Student: The target is the DUF4926 domain-containing protein from Rothia: MQYSLLEVVQLQQDFPNLSLFRGSTGTIVDTYMDPHEAYEVEFCDDRGVTIALLTLRPEQLRSISNL

The starting nanobody, numbered sequentially like the target, is: QVQLVETGGGLVQPGGSLRLSCTASGFTISDYYMRWVRQAPGKGLEWLSGIYRHTGITTYADSVKGRFTISRDNAKNTLYLQMNSLQPDDTAVYFCAARPVIDPDDPDDQETKEYWGQGTQVTVSS

Predicted starting complex, target first:
Amino acid sequence: MQYSLLEVVQLQQDFPNLSLFRGSTGTIVDTYMDPHEAYEVEFCDDRGVTIALLTLRPEQLRSISNL
Amino acid sequence: QVQLVETGGGLVQPGGSLRLSCTASGFTISDYYMRWVRQAPGKGLEWLSGIYRHTGITTYADSVKGRFTISRDNAKNTLYLQMNSLQPDDTAVYFCAARPVIDPDDPDDQETKEYWGQGTQVTVSS
Repeated sequence: MQYSLLEVVQLQQDFPNLSLFRGSTGTIVDTYMDPHEAYEVEFCDDRGVTIALLTLRPEQLRSISNL
Repeated sequence: QVQLVETGGGLVQPGGSLRLSCTASGFTISDYYMRWVRQAPGKGLEWLSGIYRHTGITTYADSVKGRFTISRDNAKNTLYLQMNSLQPDDTAVYFCAARPVIDPDDPDDQETKEYWGQGTQVTVSS
């Protein structure tokens, strides 16, 4: 598993129809291994309100390490 | 026929407890991010608690942390909110809500519609 539960991560690509872009931060809230490694990531607005929950592959994410 | 129905509201004295239930029909709650939200008189919506679909990790707003507990019974397709140490400021209509999880790489999985219950009134008064 490349990412851990509750880890804050960044998007590596744009999803303009969801108003999410490369660099948008989200939190790992679920993990999957079958059929392949994937993550459920929660994205919130500036007030902490959930705006989207996405199933994403590890290559669509990047660690924020020491931000 | 998708429906969420909240029950368990009512009048309670300060310091009291209530347990809210939210039963879903037409969909399976364990496929959704389930949460509780409230609206006090004359106020906007306030998110209270959520439970993630696979891990079942629970989260809480600071205003209710330590007093409220979210849980679910997937066999009964029912979400719960145990509310302890209730105070007058907890007076509100309480809603359960279901948010879908989207796979942006699956063209058949782009539904963003949330489901909401009609709410149940909780009144905390002496």

Tutor: Every structure and outcome here is a computational prediction, judged at the binding interface rather than measured.

Student: How does the nanobody fare with R53N+R99Y?

Tutor: It underperforms the starting design in silico. In CDR2, R53 forms a salt bridge with target E40 and a hydrogen bond to target Y32; asparagine offers only a hydrogen bond to E40. In CDR3, Y99 keeps arginine's bond to the target I51 backbone and adds packing against target T50 and L53. The lost charge pair is a plausible cause, but the swaps aren't separated.

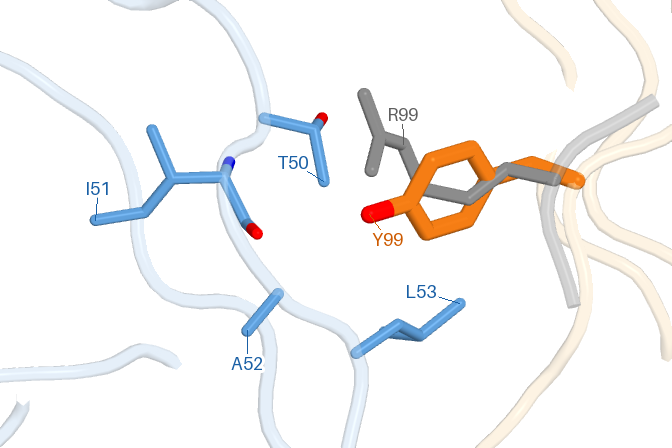
R99Y beside target T50, I51, A52 and L53, with the old side chain gray, the new one orange and target residues blue. Throughout, dashed lines are the polar contacts of just the one model drawn; the text follows the consensus of the predictions, so the two can differ.

Student: What about I102L in CDR3?

Tutor: It ties by the score, so the starting design remains the current lead. Leucine gives up isoleucine's contact with target L54 but retains the backbone hydrogen bonds to target L53 and T55. Those bonds join main chain to main chain, which may explain the tolerance.

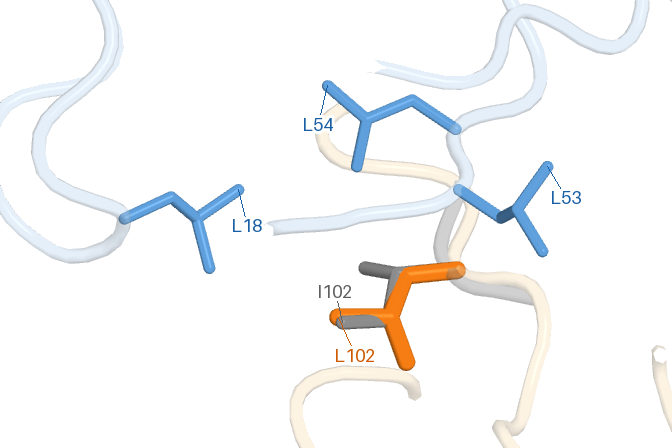
I102L with target L18, L53 and L54.

Student: And R53W+D103F?

Tutor: That mutant is strongly disfavored by the calculation. Bulky aromatics replace both the arginine paired with target E40 and the CDR3 aspartate resting against target T55. Tryptophan cannot form that salt bridge, but no reliable bound arrangement emerges, so the new contacts and each swap's share are unknown.

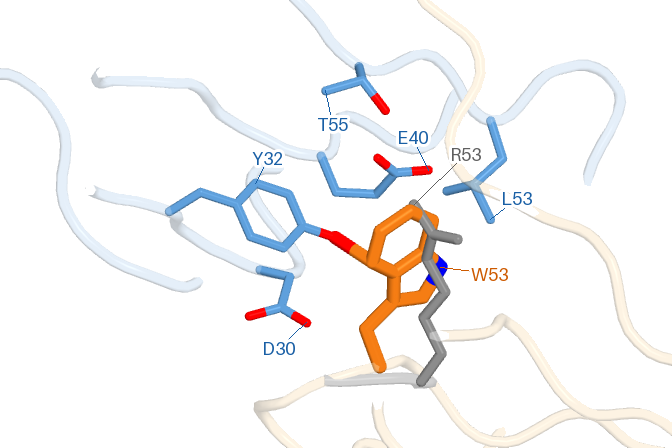
R53W among target D30, Y32, E40, L53 and T55.

Student: What does V101E do?

Tutor: It is expected to make a much weaker binder. V101 in CDR3 nestles against target E40, L53 and L54, whereas the mutant cannot be placed with confidence. Presumably a negative charge is unwelcome beside two leucines and another glutamate.

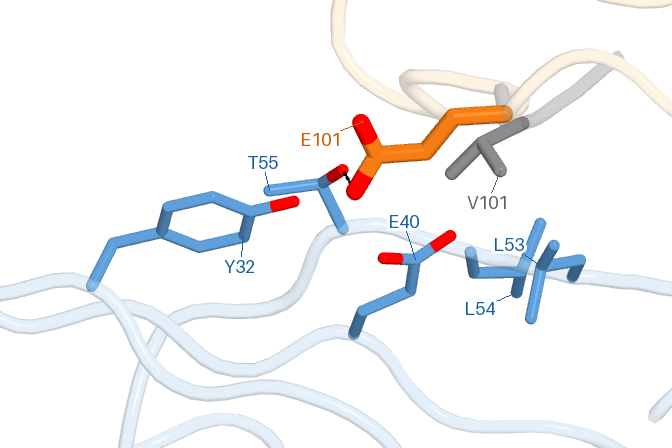
V101E near target E40, L53, L54 and T55.

Student: How does Y52V in CDR2 compare?

Tutor: It is inferior by the score. Y52 lies against target V29 and E42 and hydrogen-bonds to E42. Valine touches target V29 and D30 but no longer engages E42, and binder D103 loses its packing with target T55. Binder Y33 picks up a bond to E42, apparently too little to replace Y52's ring and hydroxyl.

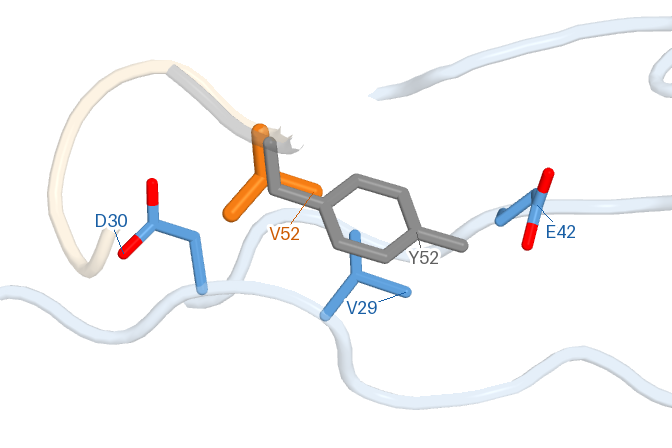
Y52V alongside target V29, D30 and E42.

Student: What happens with R99M?

Tutor: It outperforms the starting design in silico and becomes the current lead. Arginine's hydrogen bond to the target I51 backbone gives way to packing against target T50 and I51, while binder H54 gains a bond to target Y32. A flexible, nonpolar chain seems to suit this uncharged stretch, perhaps because it covers the surface without the cost of pulling a charge out of water.

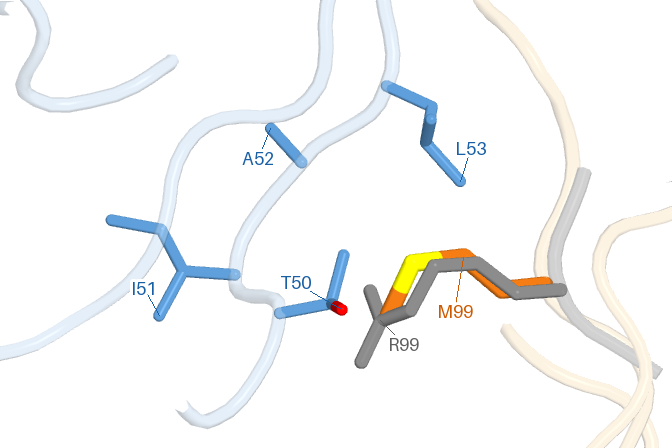
R99M next to target T50, I51, A52 and L53.

Student: With M99 in place, what about Y33Q?

Tutor: The calculation disfavors it. Y33 in CDR1 contacts target T50 and L53 and hydrogen-bonds to T50. Glutamine retains only the L53 contact, and the bond from binder H54 to target Y32 disappears too. The broad ring probably spans this patch better than a flexible amide can.

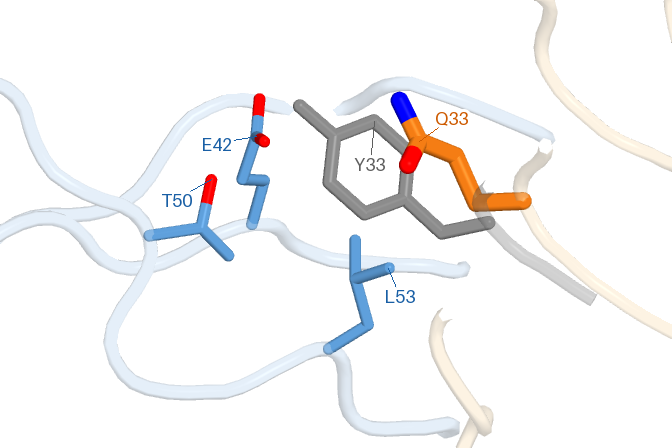
Y33Q with target E42, T50 and L53.

Student: And T55N, in the binder's CDR2?

Tutor: This mutant is superior by the score, so the current lead now carries R99M+T55N. Like threonine, asparagine bonds to the target V29 backbone and rests against target D30, though it loses contact with target L5. Binder R53 also gains a hydrogen bond to target T55. The benefit may come from how the loop settles, since the contacts of N55 itself don't explain it.

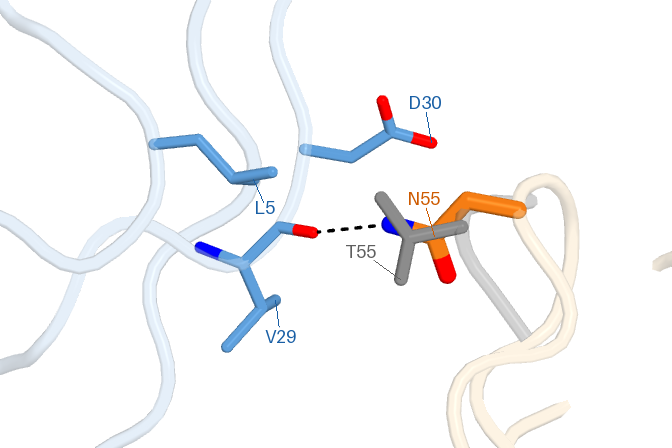
Binder T55N beside target L5, V29 and D30.

Student: What comes of P100S+I102V in CDR3?

Tutor: The mutant is expected to be a stronger binder, and both swaps join the current lead. Binder position 100 only grazes target L53, before and after. V102 preserves the backbone bonds to target L53 and T55 and adds contact with target L18, while binder Y52 now reaches L53. Two hydrogen bonds go, from binder R35 to the target T50 backbone and from binder D105 to target Q60. Better nonpolar packing may outweigh those losses, but neither swap can take the credit alone.

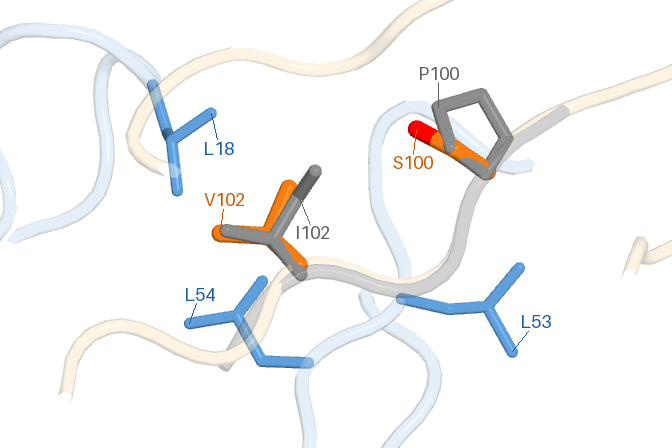
P100S+I102V near target L18, L53 and L54.

Student: How does D103G fare?

Tutor: It underperforms the current lead in silico. Aspartate and glycine both merely brush target T55, so the contacts offer no explanation. One possibility is that glycine loosens CDR3 right beside the backbone bonds of V102.

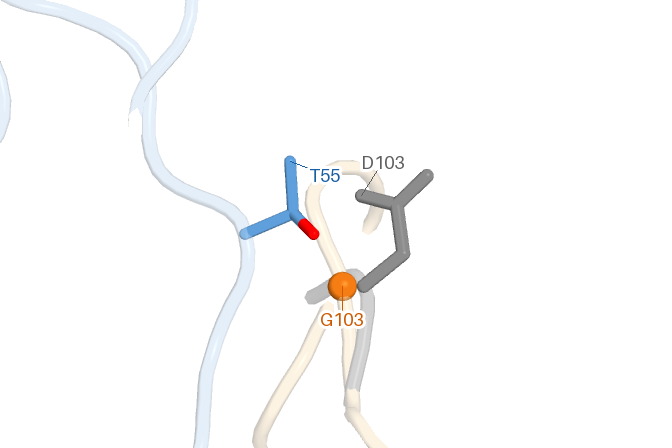
D103G next to target T55.

Student: What about Y52R+V101E?

Tutor: By the score, it is far inferior. R52 makes a salt bridge with target E42 and still touches target V29, but loses tyrosine's packing against E42 and target L53. E101 stays against target L53 and L54 and bonds to target T55, while losing contact with target E40. Binder H54 also lets go of target Y32, and binder R53 of target T55. The new polar contacts apparently cannot compensate, consistent with the earlier result for V101E alone.

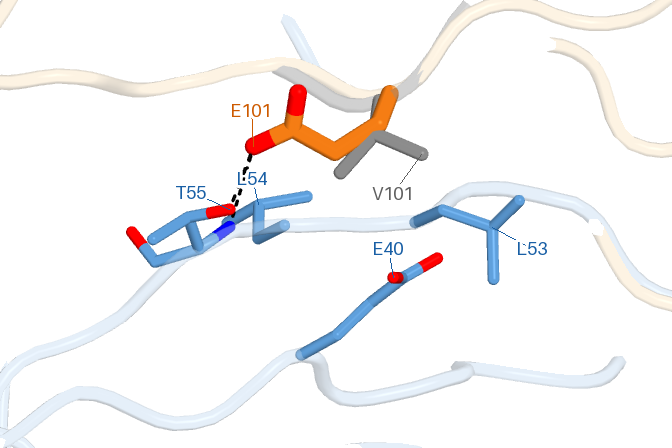
V101E among target E40, L53, L54 and T55.

Student: And M99V?

Tutor: A weaker binder is expected. In the current lead, M99 stretches across target T50, I51, A52 and L53, whereas valine hardly reaches L53. Binder I57 gains a contact with target L5, but that doesn't make up the difference. Being nonpolar seems insufficient here without methionine's length.

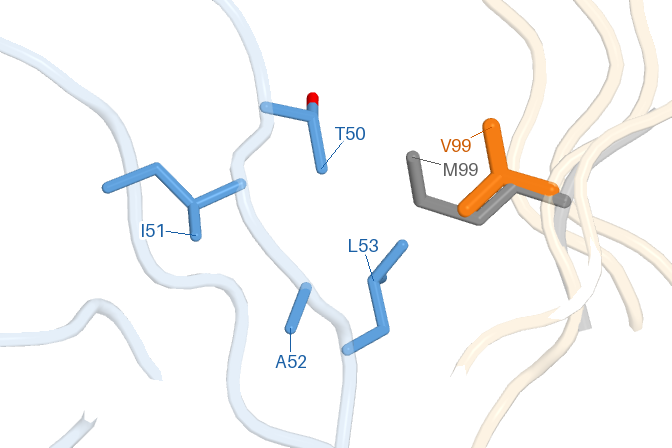
M99V beside target T50, I51, A52 and L53.

Student: What does T58A do?

Tutor: The calculation is essentially indifferent, and the current lead keeps T58. Neither side chain at this CDR2 position makes lasting contact with the target, which fits the neutral result.

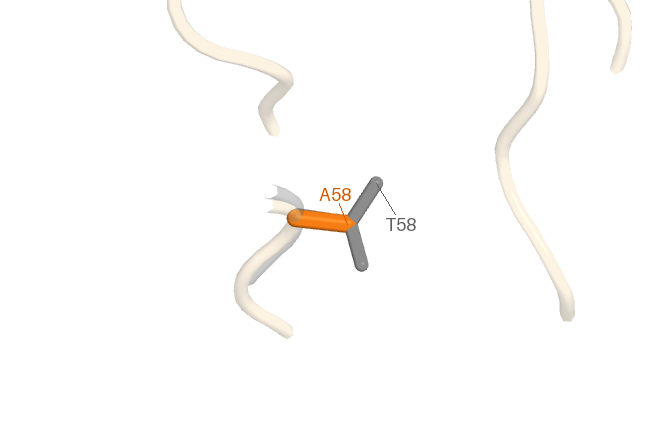
T58A, with no target residue close enough to be drawn.

Student: How about V101F+P104W?

Tutor: It underperforms by a wide margin in silico. F101 keeps target E40 and L53 but loses L54. Farther along CDR3, P104 fits against target F15, L54 and L56, while tryptophan manages only F15. Binder Y52 and R53 also lose packing against target L53 and E40, respectively. The larger rings may keep the loop from seating closely, though either swap could be mainly responsible.

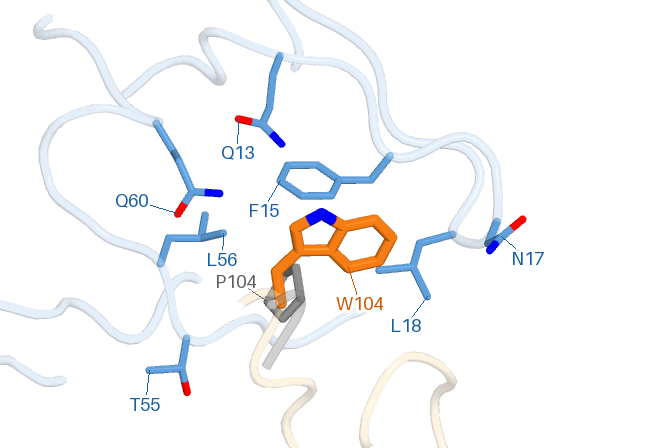
P104W with nearby target residues including F15, L18, T55 and L56.

Student: Where does Y52N+R53M stand?

Tutor: The calculation heavily disfavors it. N52 touches target V29 and bonds to its backbone, but abandons target E42 and L53. M53 scarcely meets target E40, losing arginine's salt bridge there and its bond to target T55. Binder N55 gains a bond to target D30, yet disengaging from both glutamates likely costs much more.

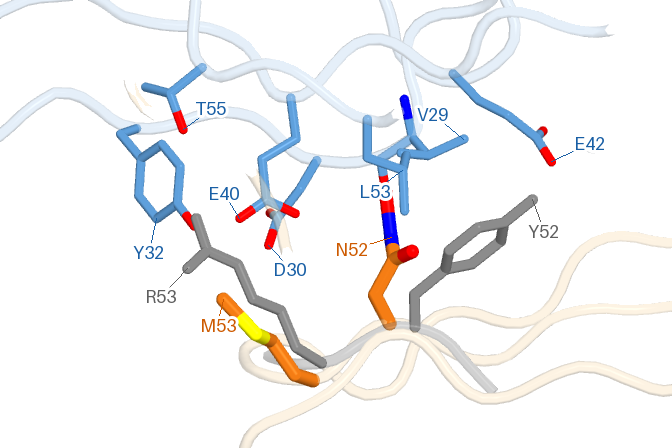
Y52N+R53M among target V29, D30, E40, E42, L53 and T55.

Student: What happens with Y52H+V102F?

Tutor: This one is expected to be a far weaker binder. H52 still lies against target V29 and E42, but lacks tyrosine's hydrogen bond to E42 and its contact with target L53. F102 keeps valine's backbone bonds and contact with target L18, and adds target L54. Nearby, binder R53 shifts its hydrogen bond from target T55 to Y32, and binder H54 loses packing there. Losing Y52 is a reasonable suspect, though phenylalanine's bulk may contribute.

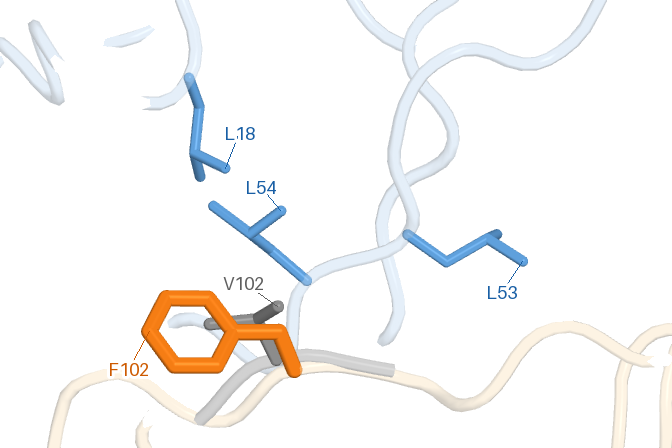
V102F alongside target L18, L53 and L54.

Student: And Y52R+M99L?

Tutor: It is greatly inferior by the score. R52 again pairs with target E42 at the expense of tyrosine's packing against E42 and target L53. L99 holds only L53, giving up target T50, I51 and A52. The bonds from binder R53 to target T55 and binder H54 to target Y32 also vanish. The swaps can't be disentangled, but an added salt bridge seems a poor trade for so much fit.

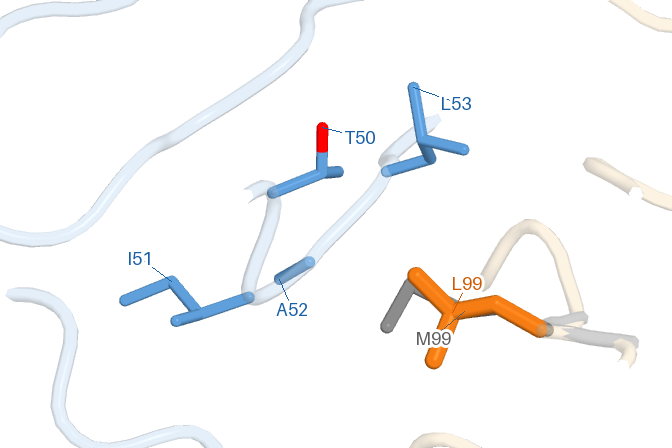
M99L near target T50, I51, A52 and L53.

Student: Which design comes out best overall?

Tutor: The one carrying T55N+R99M+P100S+I102V. It far outperforms the starting design in silico, and its interface is predicted with confidence. Its sequence is: QVQLVETGGGLVQPGGSLRLSCTASGFTISDYYMRWVRQAPGKGLEWLSGIYRHNGITTYADSVKGRFTISRDNAKNTLYLQMNSLQPDDTAVYFCAAMSVVDPDDPDDQETKEYWGQGTQVTVSS

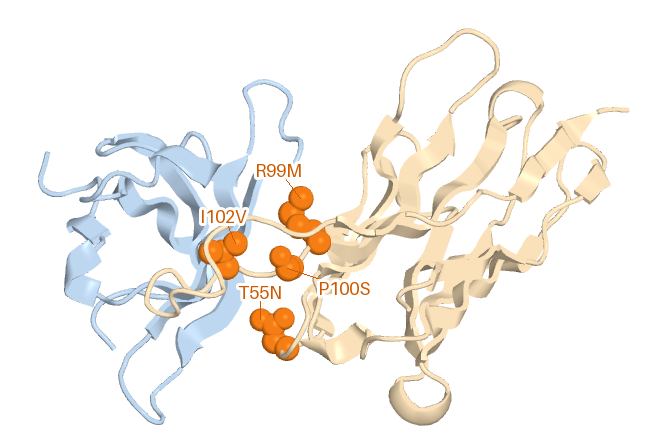
The whole final complex, with the target pale blue, the binder pale orange and side chains that differ from the start as orange spheres.

Student: So what does this target want from a binder?

Tutor: The predictions favor a CDR2 that matches the target's acidic strands in shape as well as chemistry. Binder Y52 supplies a ring for target V29 and L53 and a hydroxyl for E42, while binder R53 supplies a positive charge for target E40. Binder H54 engages target Y32, and N55 offers a small polar group near the target V29 backbone. In CDR1, aromatic Y33 covers target T50 and L53.

In CDR3, they favor close nonpolar packing: long, flexible M99 along target T50 through L53, compact V101 against target L53 and L54, and P104 against target F15, L54 and L56. Binder position 102 pairs its backbone with the target strand and accepts aliphatic side chains, with valine favored in combination with S100.

They argue against a negative charge at binder position 101, a short side chain at 99, glycine at 103, glutamine at 33, and large aromatics at 101 and 104 together. Every mutant that replaces Y52 or R53 is also disfavored, although R53 is only ever changed alongside another residue.